Nanobody variants against an archaeal OB domain

The problem at this site was to cover exposed nonpolar side chains while accommodating the charged and polar groups around them. The target was an OB domain-containing protein from a Candidatus Aenigmatarchaeota archaeon. All structures and binding changes described here were computed, and none was measured.

Target sequence: MAGFKTEPSVWRRVSEINPNLDTRVRILGKIIDPQEGFFVMDDGSGNITVSYSDESPKPEELKQGLLVRVIGFVIPSEPIELQAEIIHDMSKLNTKYLDILRS

Starting nanobody: QVQLVESGGGLVQAGGSLRLSCAASGFTGRIIIEAWYRQAPGKEREWVAAIIMRGLEPRYADSVKGRFTISRDNAKNTVYLQMNSLKPEDTAVYYCNVIIRLLSGRLEAYWGQGTQVTVSA

Co-folded model of the target and the binder:
């Protein structure tokens, strides 16, 4: 018998993600390697590969240097990866707000 | 409603084998990630193996590489964990976990109730 579990996302730095316990996370960082169907992003604490699909809300262009917030599910592996649920373009975000959004 | 039914647990001697199954039903949308986790008494839950539906790529924790194999039967929406060369430290309750993309586009995680695996020396 299965239980339904709706979990809110938690803010993490890439270095803080625990593949055993974290399920849905929010990560904020810059795209450093855009590819078809995935990109690598960097948040200053580390790099993480983010896979996405056309079904996920996302910016029209996912280019190098774009500041994004990714809400997604942790894929346990070495190294860990994310499966994106939503990708937000945060390029107009005031940088003074970053610590507030992460807290 | 979504149901995940785990089976295949039991008592086995060290060096033996078991195959766990997790059958998923009662959902709309599609499974995008399937995983097995385990939790021994007094320990934190840990992931064991996962399969990502895009590309069907299996992933394993270091402690089980070479001994455990994750696979699935698409027709039955069933994921398996073949456990060979079992050790007493593999003793735990094993949980099936699936991530489903619902028709709304949202992702949701579902967990089974667990199946006990006990490996005697």
């Amino acid at each position: 018998m299965a239980g339904f579990k709706t979990e809110p996302s938690v803010w993490r730095r890439v270095s803080e993600i625990n593949p055993n316990l974290d399920t849905r996370v929010r990560i904020l960082g810059k795209i450093i390697d855009p590819q078809e169907g995935f990109f690598v992003m960097d948040d200053g604490s580390g790099n993480i590969t983010v896979s996405y699909s056309d079904e996920s809300p996302k910016p029209e262009e996912l280019k190098q240097g774009l500041l994004v917030r990714v809400i997604g599910f942790v894929i346990p592996s070495e190294p860990i990866e994310l499966q994106a649920e939503i990708i937000h373009d945060m390029s107009k975000l005031n940088t003074k707000y970053l610590d507030i959004l992460r807290s | 409603q979504v149901q995940l039914v785990e089976s295949g647990g039991g008592l086995v001697q060290a060096g033996g084998s078991l195959r766990l199954s997790c059958a998923a039903s009662g959902f709309t949308g599609r499974i995008i990630i399937e995983a097995w986790y385990r939790q021994a008494p007094g320990k934190e839950r840990e992931w064991v193996a996962a399969i990502i539906m895009r590309g069907l790529e299996p992933r394993y924790a270091d402690s089980v590489k070479g001994r455990f194999t994750i696979s699935r039967d698409n027709a039955k929406n069933t994921v398996y964990l073949q456990m060979n060369s079992l050790k007493p430290e593999d003793t735990a309750v094993y949980y099936c976990n699936v991530i489903i993309r619902l028709l709304s586009g949202r992702l949701e995680a579902y967990w089974g109730q667990g199946t006990q695996v006990t490996v005697s020396a």

Numbering ran sequentially along each chain, without an antibody scheme. The target presented Phe73, Ile75 and Pro76, along with charged Arg24, Glu55, Glu81 and Glu85. Changes were made only in the binder, each time to the parent sequence, meaning the best design up to that point.

Mutant 1. Y110H replaced a CDR3 tyrosine that grazed the target's Gly3 and Phe4. Swapped into the parent sequence, the change did not appreciably alter predicted binding and was not kept. Histidine brushed target Phe4 and Lys5, and binder Gln113 left target Met1. Neither ring made much contact, which probably explained the tolerance.

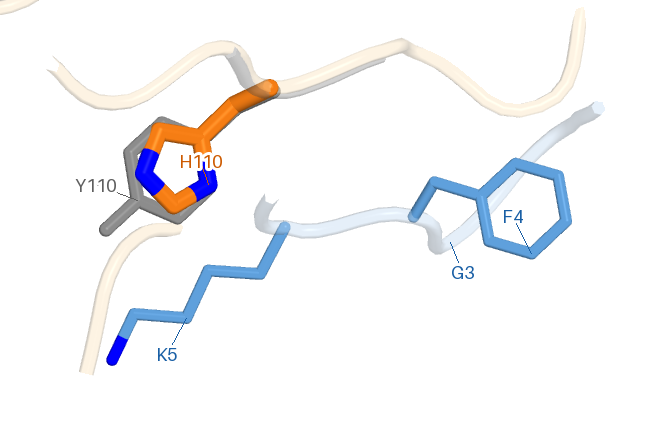
Y110H near target Gly3, Phe4 and Lys5, with the old side chain in gray, the new one in orange and target residues in blue. These views use one predicted model apiece and draw its polar contacts as dashes; the text goes by what most predictions agree on, which may be fewer bonds.

Mutant 2. R54Y+I99F+R101S altered CDR2 Arg54, which had no steady partner, and two CDR3 residues: Ile99 lay against target Phe73, while Arg101 touched target Glu55 and hydrogen-bonded to Ser56. The predicted effect was highly unfavorable for binding, and the set was discarded. The complex could not be modelled reliably, so no new contacts could be read. Crowding at position 99 or loss of the arginine's polar contacts was plausible, but no single change could be blamed.

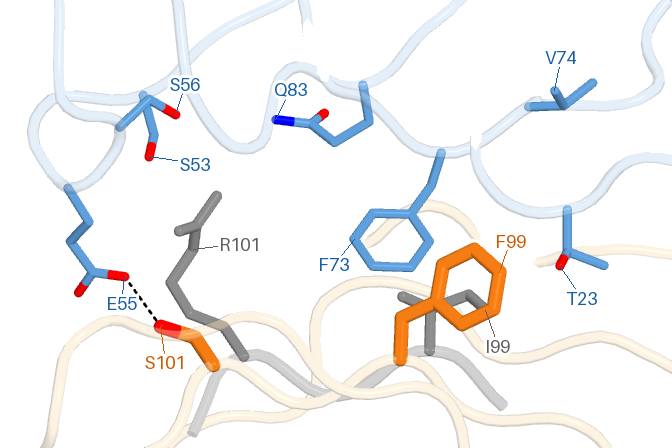
R101S and I99F with target residues including Glu55, Ser56 and Phe73.

Mutant 3. R59Y replaced a CDR2 arginine that formed a salt bridge with target Glu81 and both touched and hydrogen-bonded to Ser77. The binder bearing it was predicted to engage the target far less tightly than the parent sequence, which was retained. Tyrosine still lay against Ser77 but made neither polar bond. Despite small gains elsewhere, binder Ile33 lost its packing with target Ile75, and binder Arg45 and Leu107 lost hydrogen bonds to target Asn20 and Arg24, respectively. The neutral ring may have unsettled the whole interface, beyond removing a charge pair.

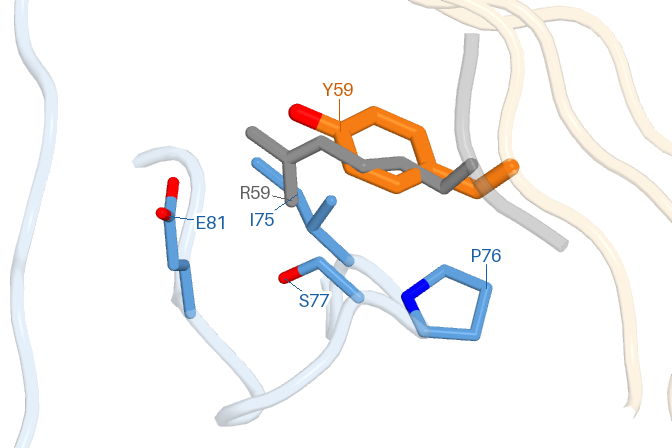
R59Y beside target Ser77 and Glu81.

Mutant 4. I32L+R106G+L107G changed CDR1 Ile32, which rested on target Gln83, and CDR3 Arg106, which sat near the like-charged target Arg24. The third residue, Leu107, lay against target Phe73 and Glu85 and hydrogen-bonded through its backbone to Arg24 and Glu85. Relative to the parent sequence, the set made an equivalent binder in the prediction and was not adopted. Leu32 only skimmed Gln83, and Gly107 lost the packing but kept both hydrogen bonds, which needed no side chain. Relief of charge repulsion might have offset the lost packing.

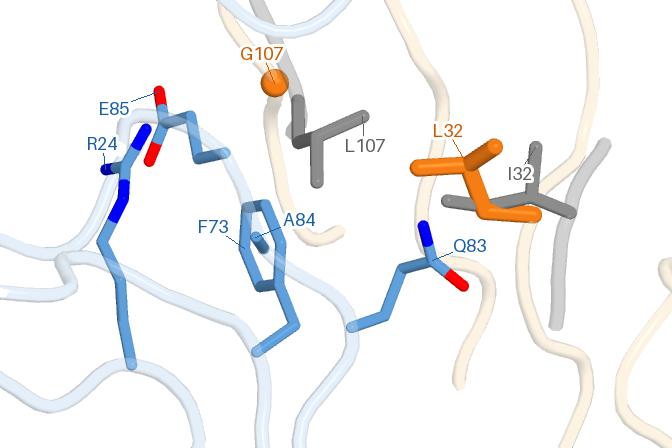
L107G and I32L with target Arg24, Phe73, Gln83 and Glu85.

Mutant 5. I32L+I33L+L107F changed the binder residues resting on target Gln83, Ile75 and the Phe73/Glu85 pair, respectively. Introduced together, the changes left predicted binding about level, so the parent sequence stayed. Leu33 still met Ile75, while Leu32 loosened on Gln83. Phe107 kept the backbone bonds and extended its contact to target Gln83 and Ala84. There was evidently room for a ring, although any benefit may have been masked by the other changes.

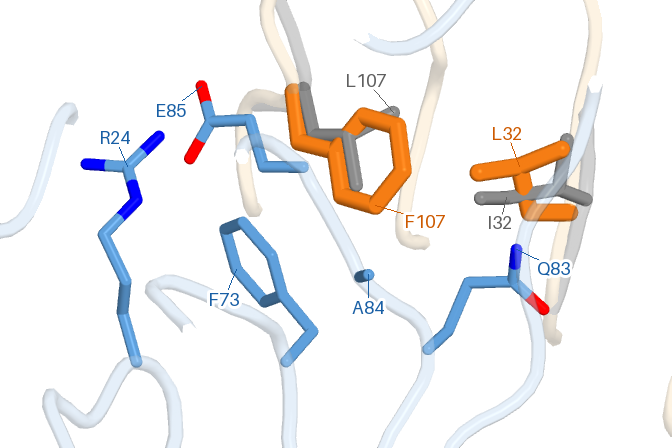
L107F and I32L with target Phe73, Gln83, Ala84 and Glu85.

Mutant 6. R30A removed a CDR1 arginine that formed a salt bridge with target Glu55. Its computed effect was neutral for binding, and it was not carried forward. Alanine had no lasting contact, while binder Glu108 picked up target Thr6. The bridge apparently contributed little, as is common when water competes for charged groups.

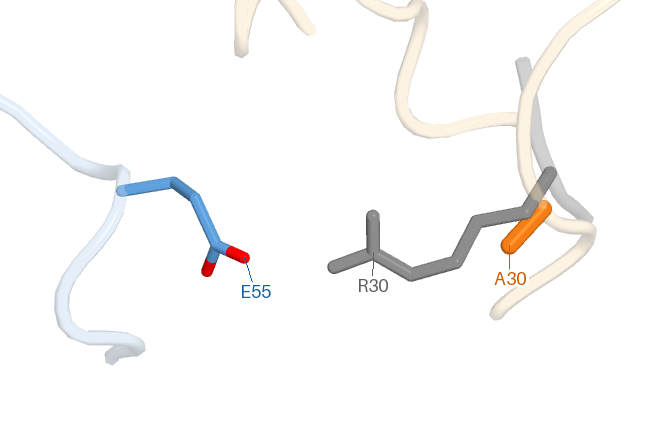
R30A near target Glu55.

Mutant 7. I99H replaced the CDR3 isoleucine lying against target Phe73. This binder was expected to engage the target less tightly than the parent sequence and was dropped. Histidine still touched Phe73, so the contacts alone did not explain the loss. A polar ring may have suited this greasy spot less well than a branched aliphatic group.

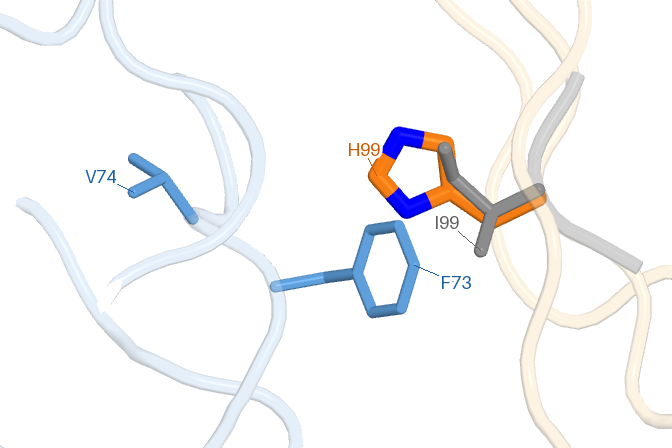
I99H beside target Phe73 and Val74.

Mutant 8. E108T replaced a CDR3 glutamate in slight contact with target Lys5, Arg24 and Phe73. Relative to the parent sequence, it gave an equally good binder in the model and was set aside. Threonine brushed target Thr6, Arg24 and Phe73. Despite the basic residues nearby, the negative charge seemed dispensable.

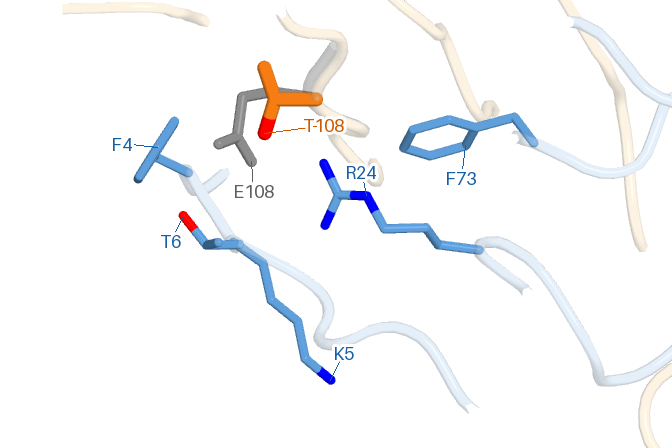
E108T among target Lys5, Thr6, Arg24 and Phe73.

Mutant 9. I99R+E108I+Y110E changed the CDR3 isoleucine on target Phe73 and two residues that lightly touched the target's N-terminal stretch. Placed in the parent sequence, the set impaired predicted binding and was rejected. Arg99 touched target Thr23 and Phe73 and hydrogen-bonded to the Val74 backbone, Ile108 met target Phe4, and Glu110 remained marginal. Binder Ile32 shifted from target Gln83 to Phe73, and binder Ile33 lost its packing with target Ile75. A long, charged residue at 99 may have disturbed the nonpolar cluster, though its effect was not isolated.

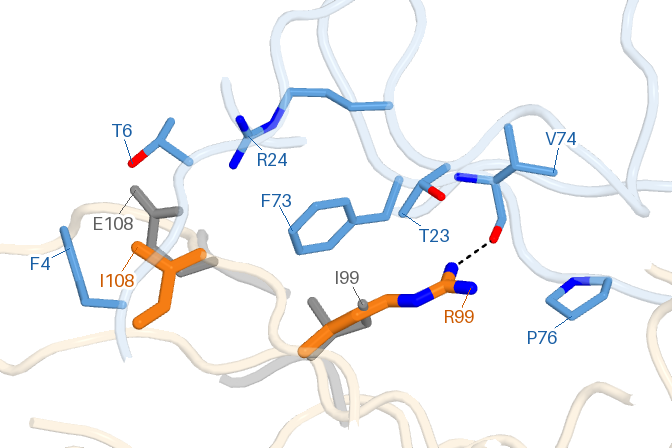
E108I and I99R with target Phe4, Thr23, Phe73 and Val74.

Mutant 10. R101K+R106G+A109E altered three CDR3 residues: Arg101 at target Glu55 and Ser56, Arg106 near target Arg24, and Ala109 against target Phe73. The modelled effect was unfavorable for binding, and the parent sequence stood. Lys101 paired with Glu55 and hydrogen-bonded to target Ser53 instead of Ser56, while Gly106 had no steady partner. Glu109 gained hydrogen bonds to target Thr6 and Thr23, but binder Leu107 lost its backbone bond to Arg24. That loss, or the cost of placing a carboxylate against Phe73, could have outweighed the new bonds.

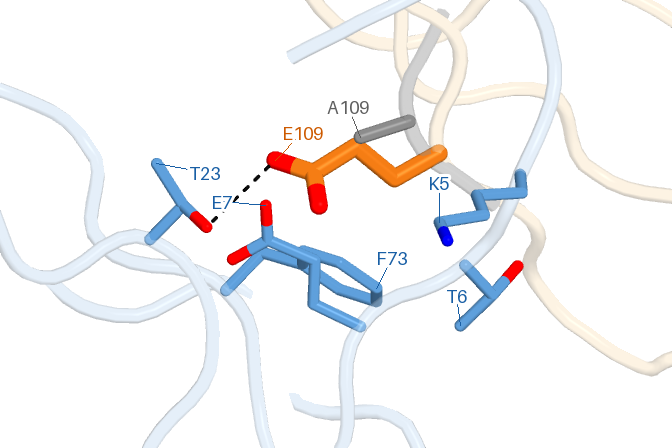
A109E with target Thr6, Thr23 and Phe73.

Mutant 11. R30K exchanged the CDR1 arginine paired with target Glu55 for another basic residue. The resulting binder was predicted to hold the target about as tightly as the parent sequence and was not kept. Lysine formed no stable contact despite its charge. As with alanine, the result suggested that this salt bridge was optional.

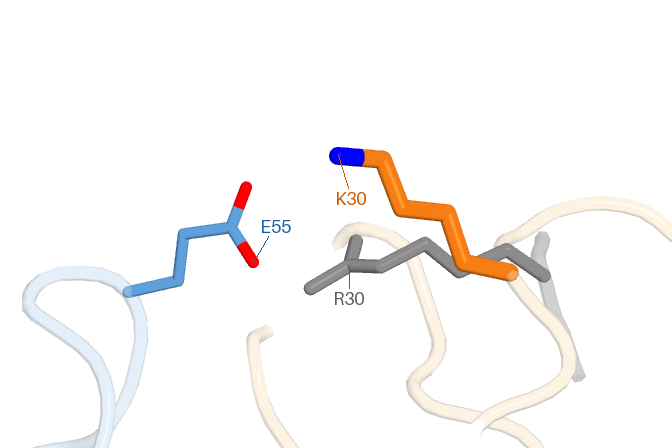
R30K near target Glu55.

Mutant 12. I32H+R106N+E108I changed Ile32 on target Gln83, Arg106 near target Arg24, and the lightly engaged Glu108. Relative to the parent sequence, the set made a poorer predicted binder and was abandoned. His32 added a hydrogen bond to Gln83, Asn106 found no steady partner, and Ile108 met target Phe4. Binder Arg101 gained a bond to the target Ala84 backbone, but binder Leu107 again lost its bond to Arg24. The CDR3 backbone may have been less well seated, with the responsible change unresolved.

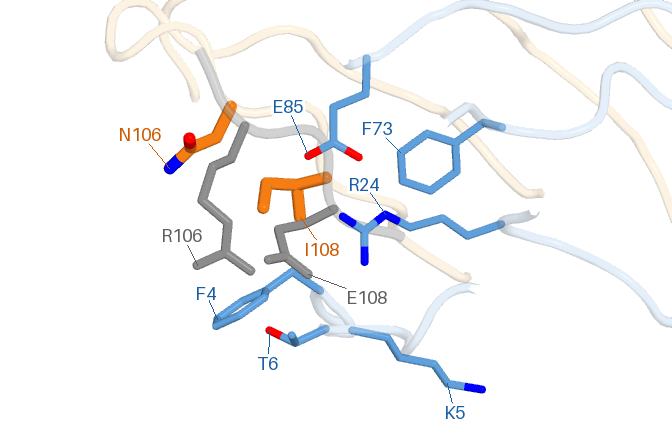
E108I and R106N with target Phe4, Arg24 and Glu85.

Mutant 13. A50R enlarged a CDR2 alanine that just reached target Pro76. In the parent sequence, the change made little difference to computed binding and was not retained. Arg50 lay along target Ile75 and Pro76 and hydrogen-bonded to the Pro76 backbone, while binder Arg59 lost its bonds to target Ser77 and Glu81. One arginine's gains probably balanced the other's losses, which also suggested that those lost bonds alone did not account for the R59Y result.

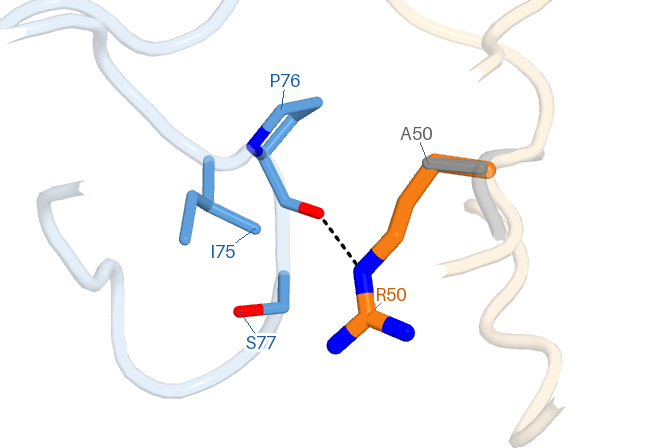
A50R beside target Ile75, Pro76 and Ser77.

Mutant 14. L107M replaced the CDR3 leucine that lay against target Phe73 and Glu85 and bonded through its backbone to Arg24 and Glu85. The predicted effect was favorable for binding, and this mutant became the parent sequence. Methionine kept the same partners. Elsewhere, binder Ala50 settled on target Pro76, and binder Arg101 and Trp111 gained hydrogen bonds to the target's Ala84 backbone and Glu7, respectively. The local contacts did not explain the gain, but a flexible, unbranched chain may have let the loop seat better.

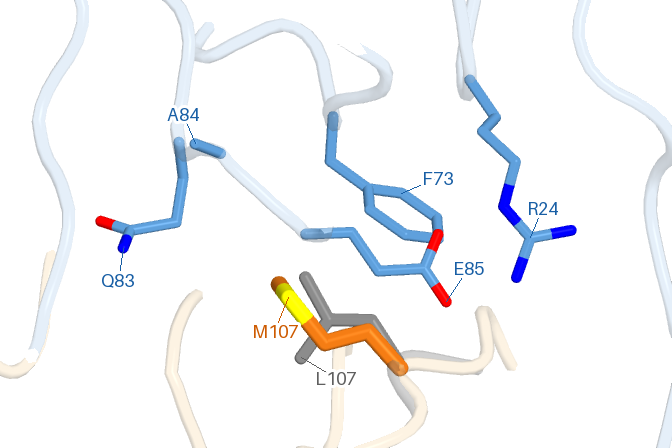
L107M with target Arg24, Phe73 and Glu85.

Mutant 15. R106H, made alongside the inherited Met107, replaced the CDR3 arginine close to target Arg24. This binder was modelled as engaging the target about as tightly as the parent sequence, which remained in place. Histidine hydrogen-bonded to target Arg24 and Glu85. Trading a like-charge neighbor for hydrogen bonds brought no clear benefit, perhaps because the acidic Glu85 already tempered the repulsion.

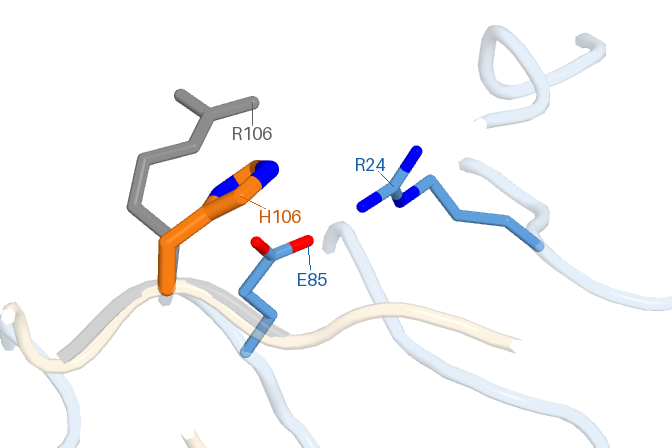
R106H between target Arg24 and Glu85.

Mutant 16. I32V+I33F+I99V changed Ile32 on target Gln83, Ile99 on target Phe73, and CDR1 Ile33, which in this parent only grazed target Val74, Ile75 and Gln83. Relative to the parent sequence, the set made a better predicted binder and was adopted. Both valines kept their partners, and Phe33 lay against Phe73 and Ile75. Binder Arg30 gained a hydrogen bond to target Ser53, while binder Arg59 and Trp111 lost theirs to target Ser77 and Glu7. The smaller valines may have made room for the ring to cover the nonpolar patch, but the three changes were not tested separately.

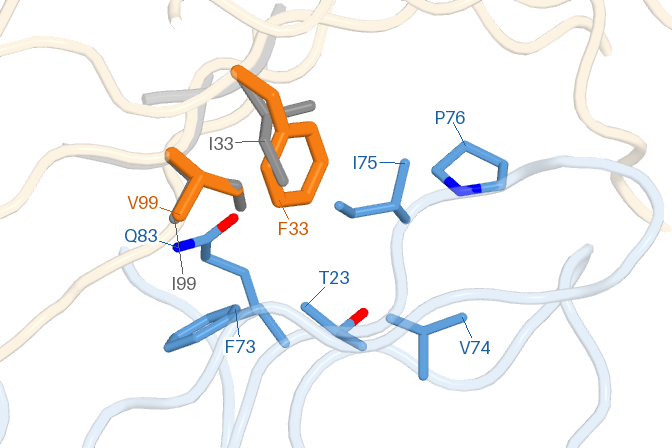
I33F and I99V with target Phe73, Val74 and Ile75.

The best design overall carried I32V+I33F+I99V+L107M. It was predicted to bind far better than the starting nanobody, with a confidently modelled interface.

Final sequence: QVQLVESGGGLVQAGGSLRLSCAASGFTGRIVFEAWYRQAPGKEREWVAAIIMRGLEPRYADSVKGRFTISRDNAKNTVYLQMNSLKPEDTAVYYCNVVIRLLSGRMEAYWGQGTQVTVSA

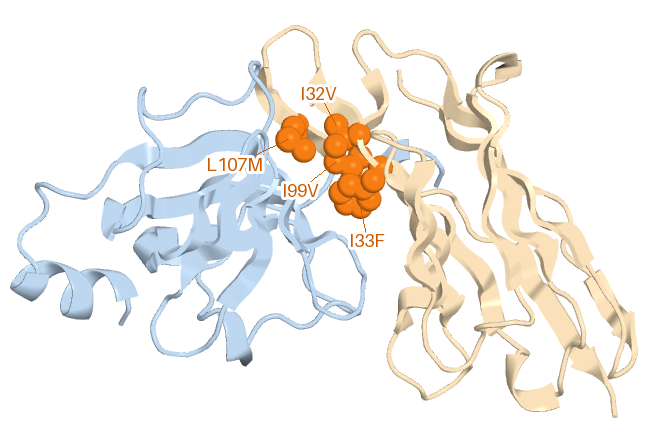
The final complex, with the target in pale blue, the binder in pale orange and the side chains that differ from the start as orange spheres.

The predictions favored nonpolar cover for target Phe73 and Ile75. The best arrangement combined an aromatic ring at binder position 33, small branched residues at 32 and 99, and methionine at 107, whose backbone bonded to target Arg24 and Glu85. Around this center, binder Arg59 paired with target Glu81, and binder Arg101 engaged target Glu55 and Ser56. Framework residues Tyr37, Arg45 and Trp47 held the target loop around Asn20, and Trp111 met the target's N-terminal strand, although none of these was varied. Binder positions 30, 50, 106, 108 and 110 each tolerated at least one single change without predicted gain.

The predictions argued against tyrosine at 59 and histidine at 99. Less conclusively, since they came only in combinations, they also disfavored phenylalanine or arginine at 99, replacement of Arg101, isoleucine at 108 and glutamate at 109. Every mutant seen to lose the backbone bond from position 107 to target Arg24 was predicted to bind worse, whereas added hydrogen bonds alone were no reliable sign of improvement.